# Shaping a helical minibinder against PilM

The starting design is a lysine-rich minibinder of 80 residues, built from two helices, and it has no well-defined position on its target. That target is PilM from Burkholderiaceae, possibly a single domain of the protein.

Target sequence: MRYMALLVLALLTSTLAYQKATLQAIQPSAQTVSVNAAAAQFLSYRSAVMAYMTANPTFTGTIQPNQLSAYSPQYSSAFVSTYAAGNAVTVSGTGRLITAYAALPTGALQAVLLQSGNDASIGLSSGTTWTTDANGVNTTPEPLNVAVTAGDVVSVVKTGN

Starting binder: SKIRKIEKLLKKYEKVYKKQEKMNKKLVKKVIKILAKAAKGGDDKKAMKEIIKAFKKNLKYQKKSVKKMKKIVKKMKKLQ

A model of the two together, with the target as the first chain:
């Protein structure tokens, strides 16, 4: 009895540890795919906003989802609703200050930076300010032209002078 | 849309993972009950047979869980 119980408990412990290790080897791959997909969709959304502004350089306000679909065939309104994505375009000197934002999953900022080539226009909102985490880029918070939920990924692009 | 499909697949992945954890807890409880019954003057050989059967059932279930999780990850990668 005593040696049987010890053997069974050792086997149980080893079996559960093996199962946990097996499941944990799969889990990061699923999260990475989800995060990378969200990052790619944000960059597609940003590209649609930028394309709209190239065609409509004097626009101000918020570009609606149906206006964006004409400028990026891969853009989907499902991204907007899933990640609460939005934009704001305001006058900035002779040009525009163009902000795009989305509530992406944890870890997505790094994926956005990797996929964009460490673009200095990309960072995180603090609510009314934003910062970028790219090396050699200003880490001082800068004002946003729109209030954006703290923790959202943002892209801030200034055109003109 | 691709984003909604990926999010649904991630939720499905998490459900499979959580269900496997529940099945592992059930295995622990069943093994403890079998050992306690054997300690009360039960048949040790019968107890070991029941424990081996419980382990085999759990491992068979885990094999299905791993297969499901790998299939879900493949679908997510294709949508990426």
């Amino acid at each position: 009895m005593r040696y049987m119980a010890l053997l069974v408990l050792a086997l149980l412990t080893s079996t559960l540890a093996y199962q946990k290790a097996t499941l944990q080897a799969i889990q990061p791959s699923a999260q990475t795919v989800s995060v990378n997909a969200a990052a790619a969709q944000f960059l597609s959304y940003r590209s649609a906003v930028m394309a709209y502004m190239t065609a409509n350089p004097t626009f101000t306000g918020t570009i609606q989802p149906n206006q964006l679909s004409a400028y990026s065939p891969q853009y989907s309104s499902a991204f907007v609703s899933t990640y609460a994505a939005g934009n704001a375009v305001t006058v900035s000197g002779t040009g525009r200050l163009i902000t795009a934002y989305a509530a992406l999953p944890t870890g997505a900022l790094q994926a956005v930076l990797l996929q964009s080539g460490n673009d200095a226009s990309i960072g995180l909102s603090s609510g009314t300010t934003w910062t970028t985490d790219a090396n050699g880029v200003n880490t001082t918070p800068e004002p946003l032209n729109v209030a954006v939920t703290a923790g959202d990924v943002v892209s801030v692009v200034k055109t003109g002078n | 849309s691709k984003i909604r499909k990926i999010e649904k697949l991630l939720k499905k992945y998490e459900k499979v993972y959580k269900k496997q954890e529940k099945m592992n807890k059930k295995l622990v409880k069943k093994v403890i009950k079998i050992l306690a019954k054997a300690a009360k003057g039960g048949d040790d050989k019968k107890a070991m047979k029941e424990i081996i059967k419980a382990f085999k059932k759990n491992l068979k279930y885990q094999k299905k869980s791993v297969k499901k999780m790998k299939k879900i990850v493949k679908k997510m990668k294709k949508l990426q």

All structures here are computed, and each effect comes from comparing modelled interfaces, with nothing measured. Substitutions are always in the binder. Each mutant is made from, and compared with, the best design so far, which we call the template.

## 1. R4Q and N58D

Predicted binding after R4Q and N58D is about unchanged. The substitutions remove a positive charge from helix 1 and add a negative one to helix 2. The binder still finds no reliable placement, so there are no contacts to interpret, and we keep the template.

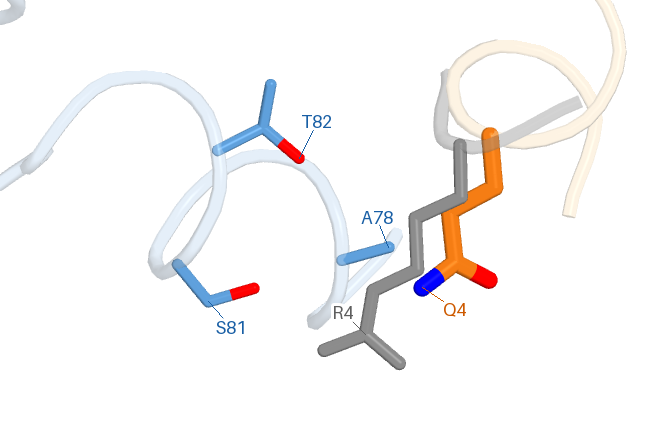
R4Q beside the target's Ala78, Ser81 and Thr82, with the old side chain gray, the new one orange and target residues blue. Here and below, any dashes link polar atoms that lie close in one sampled model; the text goes by what most predictions agree on, which may be fewer bonds.

## 2. L27V

L27V against the template is a tie in predicted binding. The shorter, branched valine in helix 1 makes no consistent contact with PilM, and it is not retained.

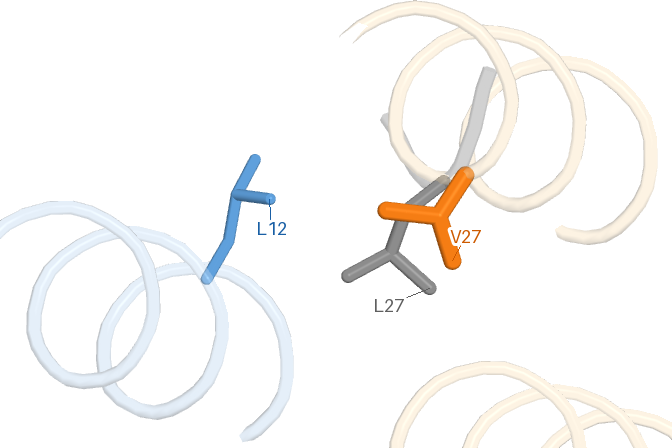
L27V, shown with the target's Leu12.

## 3. I3L and M48L

The mutant carrying I3L and M48L is expected to bind about as tightly as the template. These conservative swaps, one in each helix, leave the binder's position unresolved. Neither is kept.

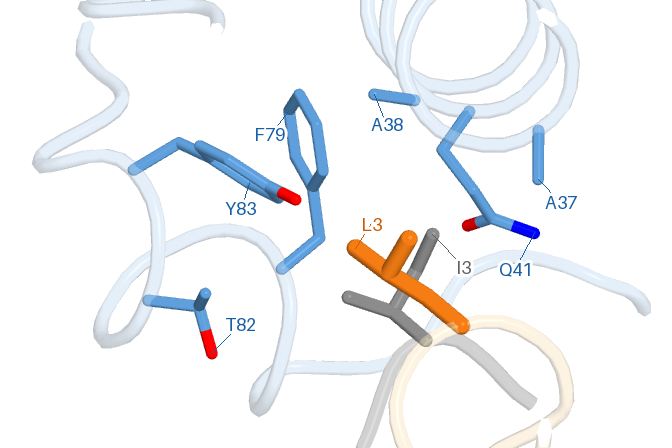
I3L with the target's Ala37, Ala38, Gln41, Phe79, Thr82 and Tyr83.

## 4. R4L

R4L is predicted to enhance affinity. The binder now takes up a defined position, with its Leu4, near the start of helix 1, resting against the target's Ala78. A nonpolar side chain plausibly suits alanine's methyl group better than charged arginine or the polar glutamine of mutant 1. This becomes the template.

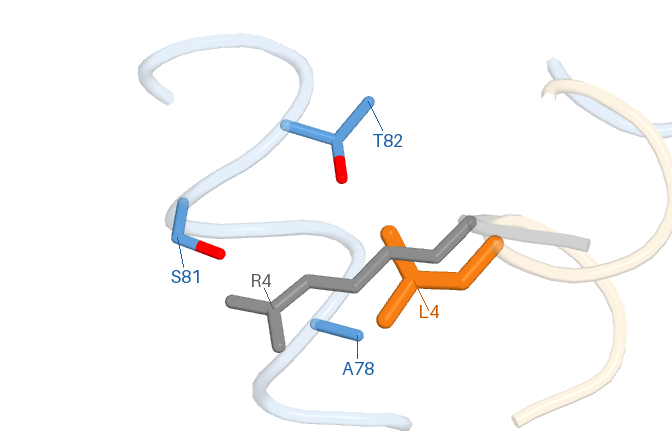
R4L with the target's Ala78, Ser81 and Thr82.

## 5. F55I and K77D

With F55I and K77D, both in helix 2, modelled affinity falls. The binder's Phe55 lies against the target's Leu11 and Leu12, whereas isoleucine meets Leu11 and Thr15. Lys77 leans on the target's Val33, which the short aspartate hardly reaches. Helix 1 also loses its contacts with PilM's Ala30 and Ala78 and a hydrogen bond to Ser34. Both substitutions remove nonpolar surface, so either could be responsible, and both are dropped.

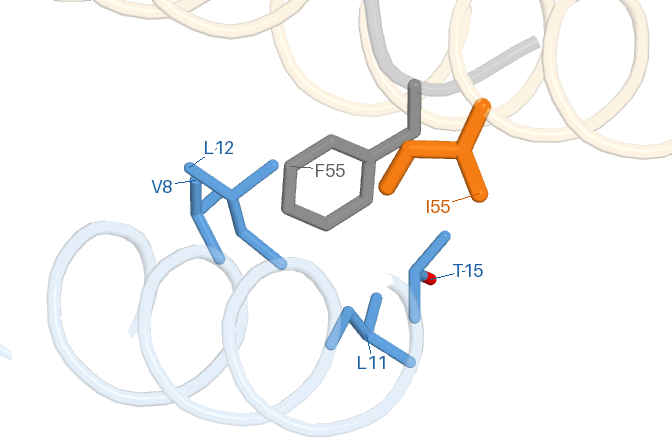
F55I with the target's Val8, Leu11, Leu12 and Thr15.

## 6. Y17P

With Y17P installed, the design is expected to be an equivalent binder. Tyr17 in helix 1 packs against the target's Leu23, while proline only grazes it. The binder's Tyr13 gains a hydrogen bond to the backbone of the target's Ile26, perhaps in compensation. Proline usually strains a helix, yet seems tolerated here. The template stays.

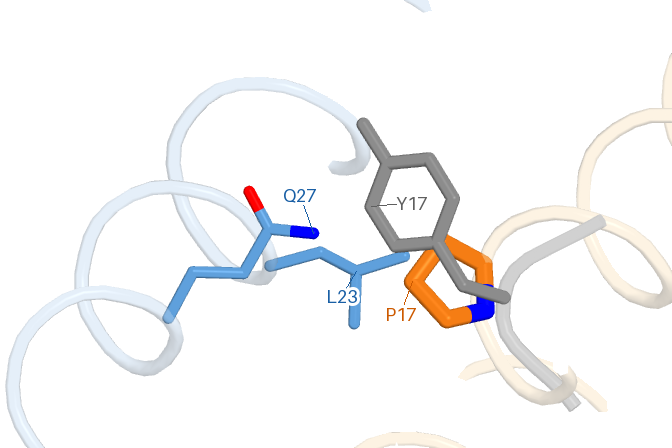
Y17P with the target's Leu23 and Gln27.

## 7. Y17W and M76N

Predicted binding after Y17W and M76N is reduced. In the template, Tyr17 meets the target's Leu23, and Met76 in helix 2 covers its Ala30 and Val33. The mutant has no dependable placement at all. Tryptophan may be too bulky, or asparagine too polar for that nonpolar patch, but the pair cannot tell us which. We discard both.

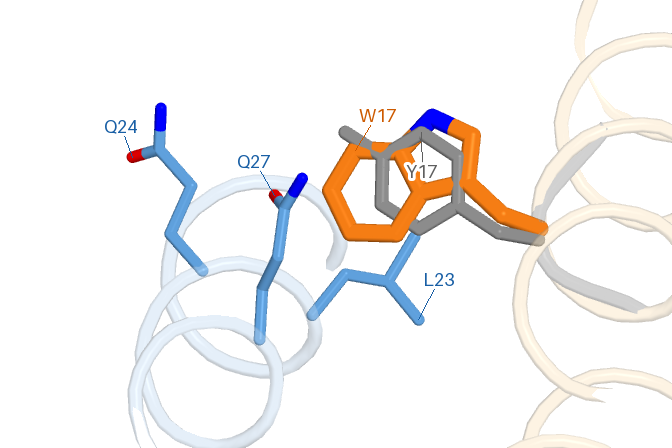
Y17W, with the mutant laid onto the template's pose, beside the target's Leu23, Gln24 and Gln27.

## 8. M69K

For M69K against the template, the predicted advantage goes to the template. Lysine in helix 2 keeps methionine's contacts with the target's Leu23 and Ile26 and adds a hydrogen bond to the Leu23 backbone, while the binder's Tyr13 bonds to the Ile26 backbone. However, the binder's Ile3 leaves PilM's Ala37 and Ala38, and its Leu4 leaves Ala78. A charge among nonpolar side chains may shift the binder at a cost the new bonds cannot repay. Met69 stays.

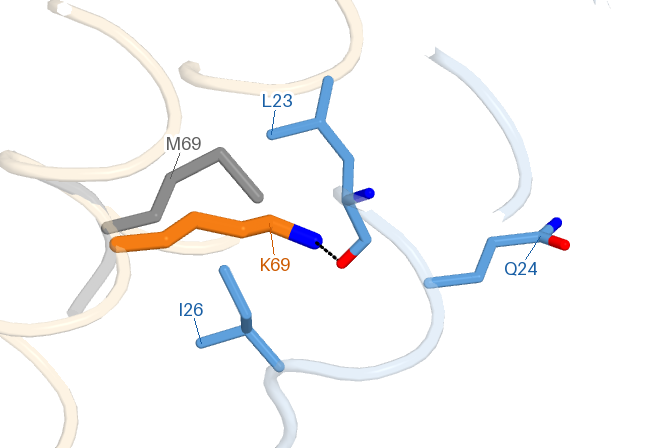
M69K, with the template laid onto the mutant's pose, beside the target's Leu23, Gln24 and Ile26.

## 9. I3F

The I3F mutant is expected to bind more tightly than the template. Ile3, at the start of helix 1, sits among the target's Ala37, Ala38, Ala78 and Tyr83. Phenylalanine gives up Ala38 but reaches Gln41 and Phe79 as well, so its ring probably fills this partly aromatic pocket more fully.

Nearby, the binder's Ile6 moves from PilM's Ser34 to Val33 and Ala37, while Leu4 and Leu10 lose their contacts with the target's Ala78 and Ala30. I3F enters the template.

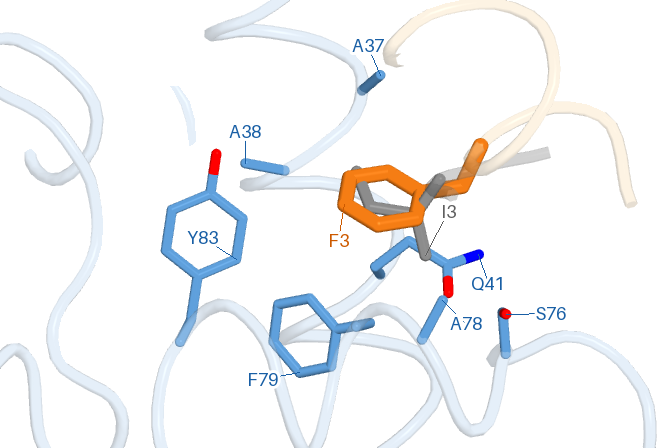
I3F with the target's Ala37, Ala38, Gln41, Ser76, Ala78, Phe79 and Tyr83.

## 10. D44M and Q80W

D44M with Q80W is predicted to reduce affinity. In helix 2, methionine keeps aspartate's contact with the target's Met4 and adds Met1. At the binder's C-terminus, tryptophan extends from the target's Val33 to Asn36, Ala37, Ala40 and Gln115. The contacts do not explain the loss, a reminder that touching more of a target need not help. Neither substitution is kept.

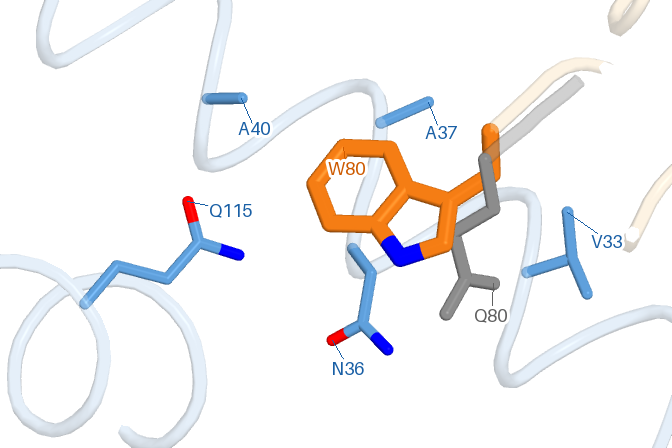
Q80W with the target's Val33, Asn36, Ala37, Ala40 and Gln115.

## 11. Y13F and M48A

With Y13F and M48A, modelled affinity stays level. Phe13 in helix 1 retains tyrosine's packing against the target's Ile26, Gln27 and Ala30 but loses the hydrogen bond to the Gln27 backbone. Met48 in helix 2 covers the target's Met4 and Val8, whereas alanine just brushes Met4.

Elsewhere, the binder's Leu10 regains PilM's Ala30, and a hydrogen bond to the target's Gln19 from Asn24 gives way to one from Gln62 to its backbone. Gains and losses may cancel, and the template stands.

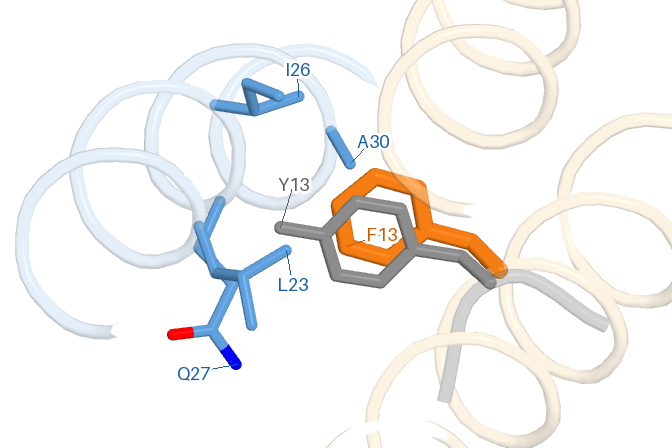
Y13F with the target's Leu23, Ile26, Gln27 and Ala30.

## 12. K70R

With K70R installed, we expect an equivalent binder. Both long, positively charged side chains lie against the target's Ile26 from helix 2, so arginine appears to add nothing. Lys70 remains.

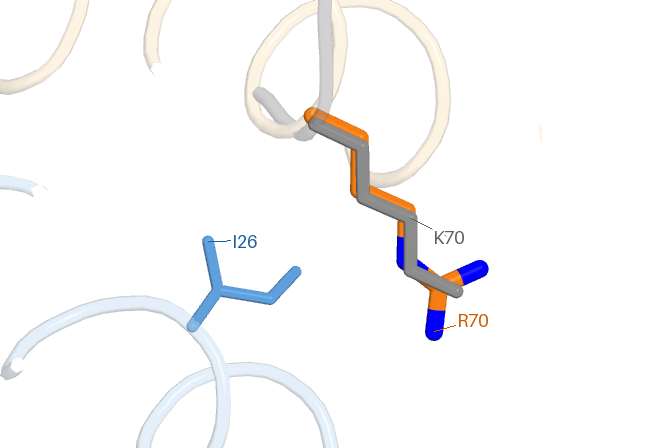
K70R with the target's Ile26.

## 13. I6M

Predicted binding after I6M is weaker. Methionine in helix 1 touches the target's Val33 and Ala37, just as isoleucine does. The binder's Ala39 gains a contact with PilM's Met1, but its Phe3 loses Ala37. The more rigid isoleucine may help seat the neighbouring ring, and we keep it.

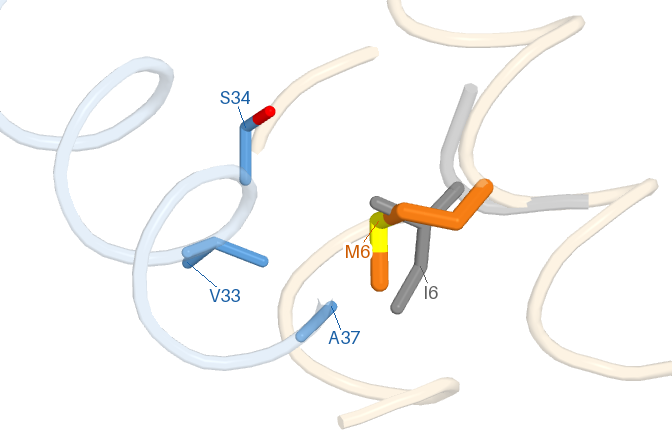
I6M with the target's Val33, Ser34 and Ala37.

## 14. Y13F and Q62L

For Y13F and Q62L against the template, the predicted advantage goes to the mutant. Phe13 again keeps the ring contacts and gives up the hydrogen bond. In helix 2, Gln62 touches only the target's Gln19, whereas leucine also reaches Tyr18 and Leu23. The binder's Phe3, Leu4 and Leu10 pick up PilM's Ala38, Ala78 and Ala30, respectively.

Leucine plausibly suits this largely nonpolar surface, but neither substitution is tested alone, so the credit belongs to the pair. Both join the template.

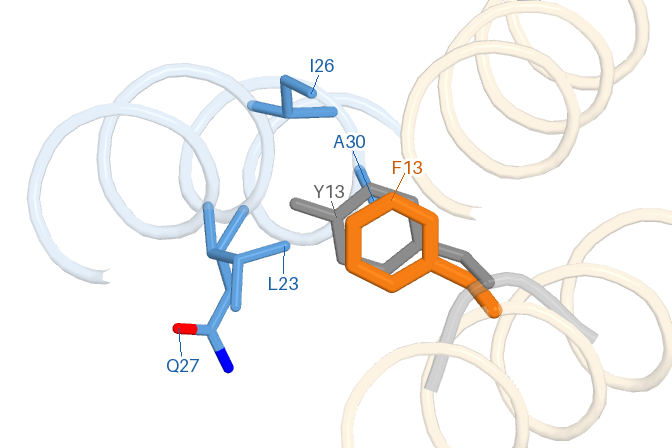
Y13F with the target's Leu23, Ile26, Gln27 and Ala30.

## 15. D44I

The D44I mutant is expected to bind about as tightly as the template. Isoleucine keeps the packing against the target's Met1 and Met4 but loses aspartate's hydrogen bond to the Met1 backbone. At the other end of the interface, the binder's Ser1, Phe3 and Leu4 let go of PilM's Ser76, Ala38 and Ala78. Extra hydrophobicity brings no evident benefit, and Asp44 stays.

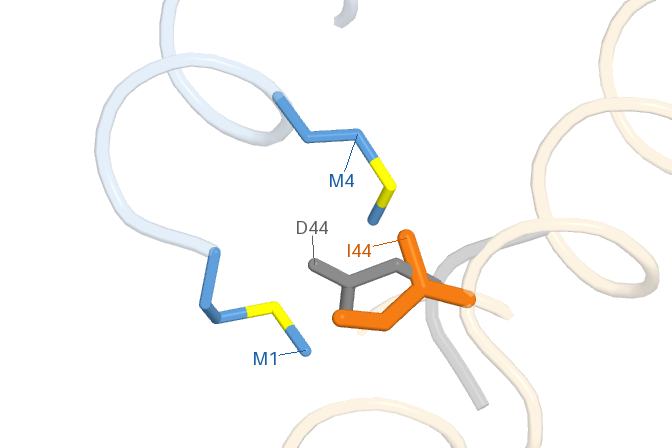
D44I with the target's Met1 and Met4.

## 16. Y17P and Q20D

Y17P with Q20D is predicted to enhance affinity, although both helix 1 positions lose contacts. Tyr17 touches the target's Leu23 and Gln27, and proline keeps only Leu23. Gln20 hydrogen-bonds to the target's Gln19 and packs against Leu23, while aspartate scarcely reaches Gln19.

The gains lie elsewhere: the binder's Phe13, Val31 and Leu35 now meet PilM's Leu23, Val8 and Met4, respectively. Its Ser1, Leu4 and Asn24 lose the target's Ser76, Ala78 and Leu16. Smaller side chains may let helix 1 settle differently. Y17P alone was neutral on an earlier template and Q20D is never tested alone, so neither can claim the gain. Both are kept.

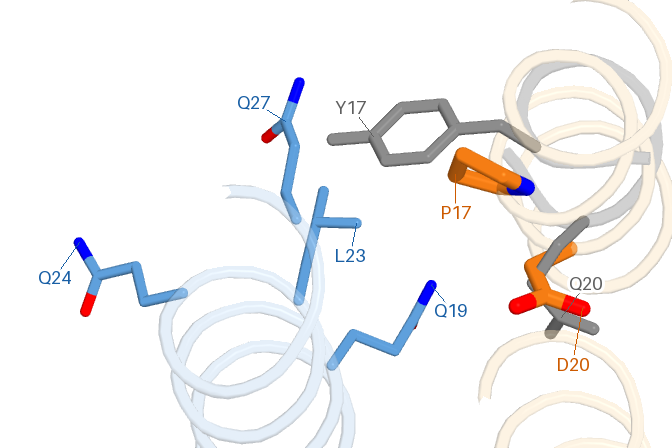
Y17P and Q20D with the target's Gln19, Leu23, Gln24 and Gln27.

## What PilM asks of a binder

The best design is mutant 16, which carries I3F, R4L, Y13F, Y17P, Q20D and Q62L. Its modelled interface is well defined, and its predicted binding is far better than that of the starting design.

Final binder: SKFLKIEKLLKKFEKVPKKDEKMNKKLVKKVIKILAKAAKGGDDKKAMKEIIKAFKKNLKYLKKSVKKMKKIVKKMKKLQ

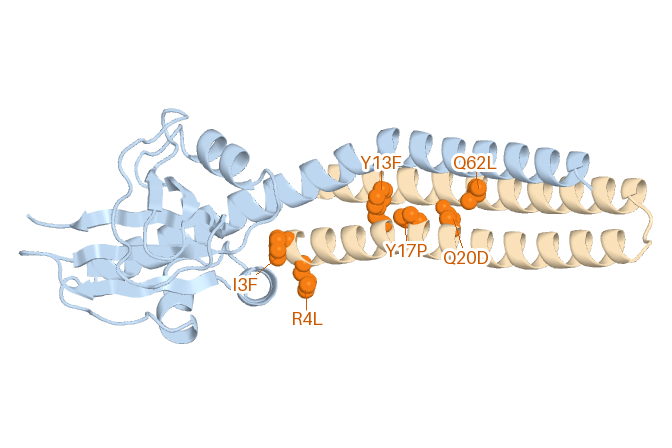
The final complex, with the target pale blue, the binder pale orange and the side chains that differ from the start as orange spheres.

The predictions favor nonpolar side chains on both binder helices, laid along PilM's helical stretch from Met4 to Gln41. In helix 1, they favor aromatic Phe3 in the pocket lined by the target's Ala37, Gln41, Ala78, Phe79 and Tyr83, and branched Ile6 against Val33 and Ala37. Leucine at binder position 4 helps establish a placement, though its contact does not persist. The binder's Leu10 and Phe13 cover the target surface from Leu23 to Ala30, while its Glu7 and Asn24 hydrogen-bond to PilM's Ser34 and Gln19.

In helix 2, Met48, Ile51, Ile52 and Phe55 cover the target from Met4 to Leu12. The binder's Leu59, Leu62 and Val66 surround the target's Tyr18, and Met69, Val73 and Met76 continue along PilM from Ile26 to Val33. Several of these positions are never varied, so their support comes from modelled contacts alone.

The predictions also favor Phe13 paired with Leu62, and small residues at binder positions 17 and 20 together. They argue against lysine at 69, methionine at 6, and the pairs F55I with K77D, Y17W with M76N, and D44M with Q80W. Overall, they favor well-fitted nonpolar packing along the whole interface over simply adding bulk or hydrogen bonds.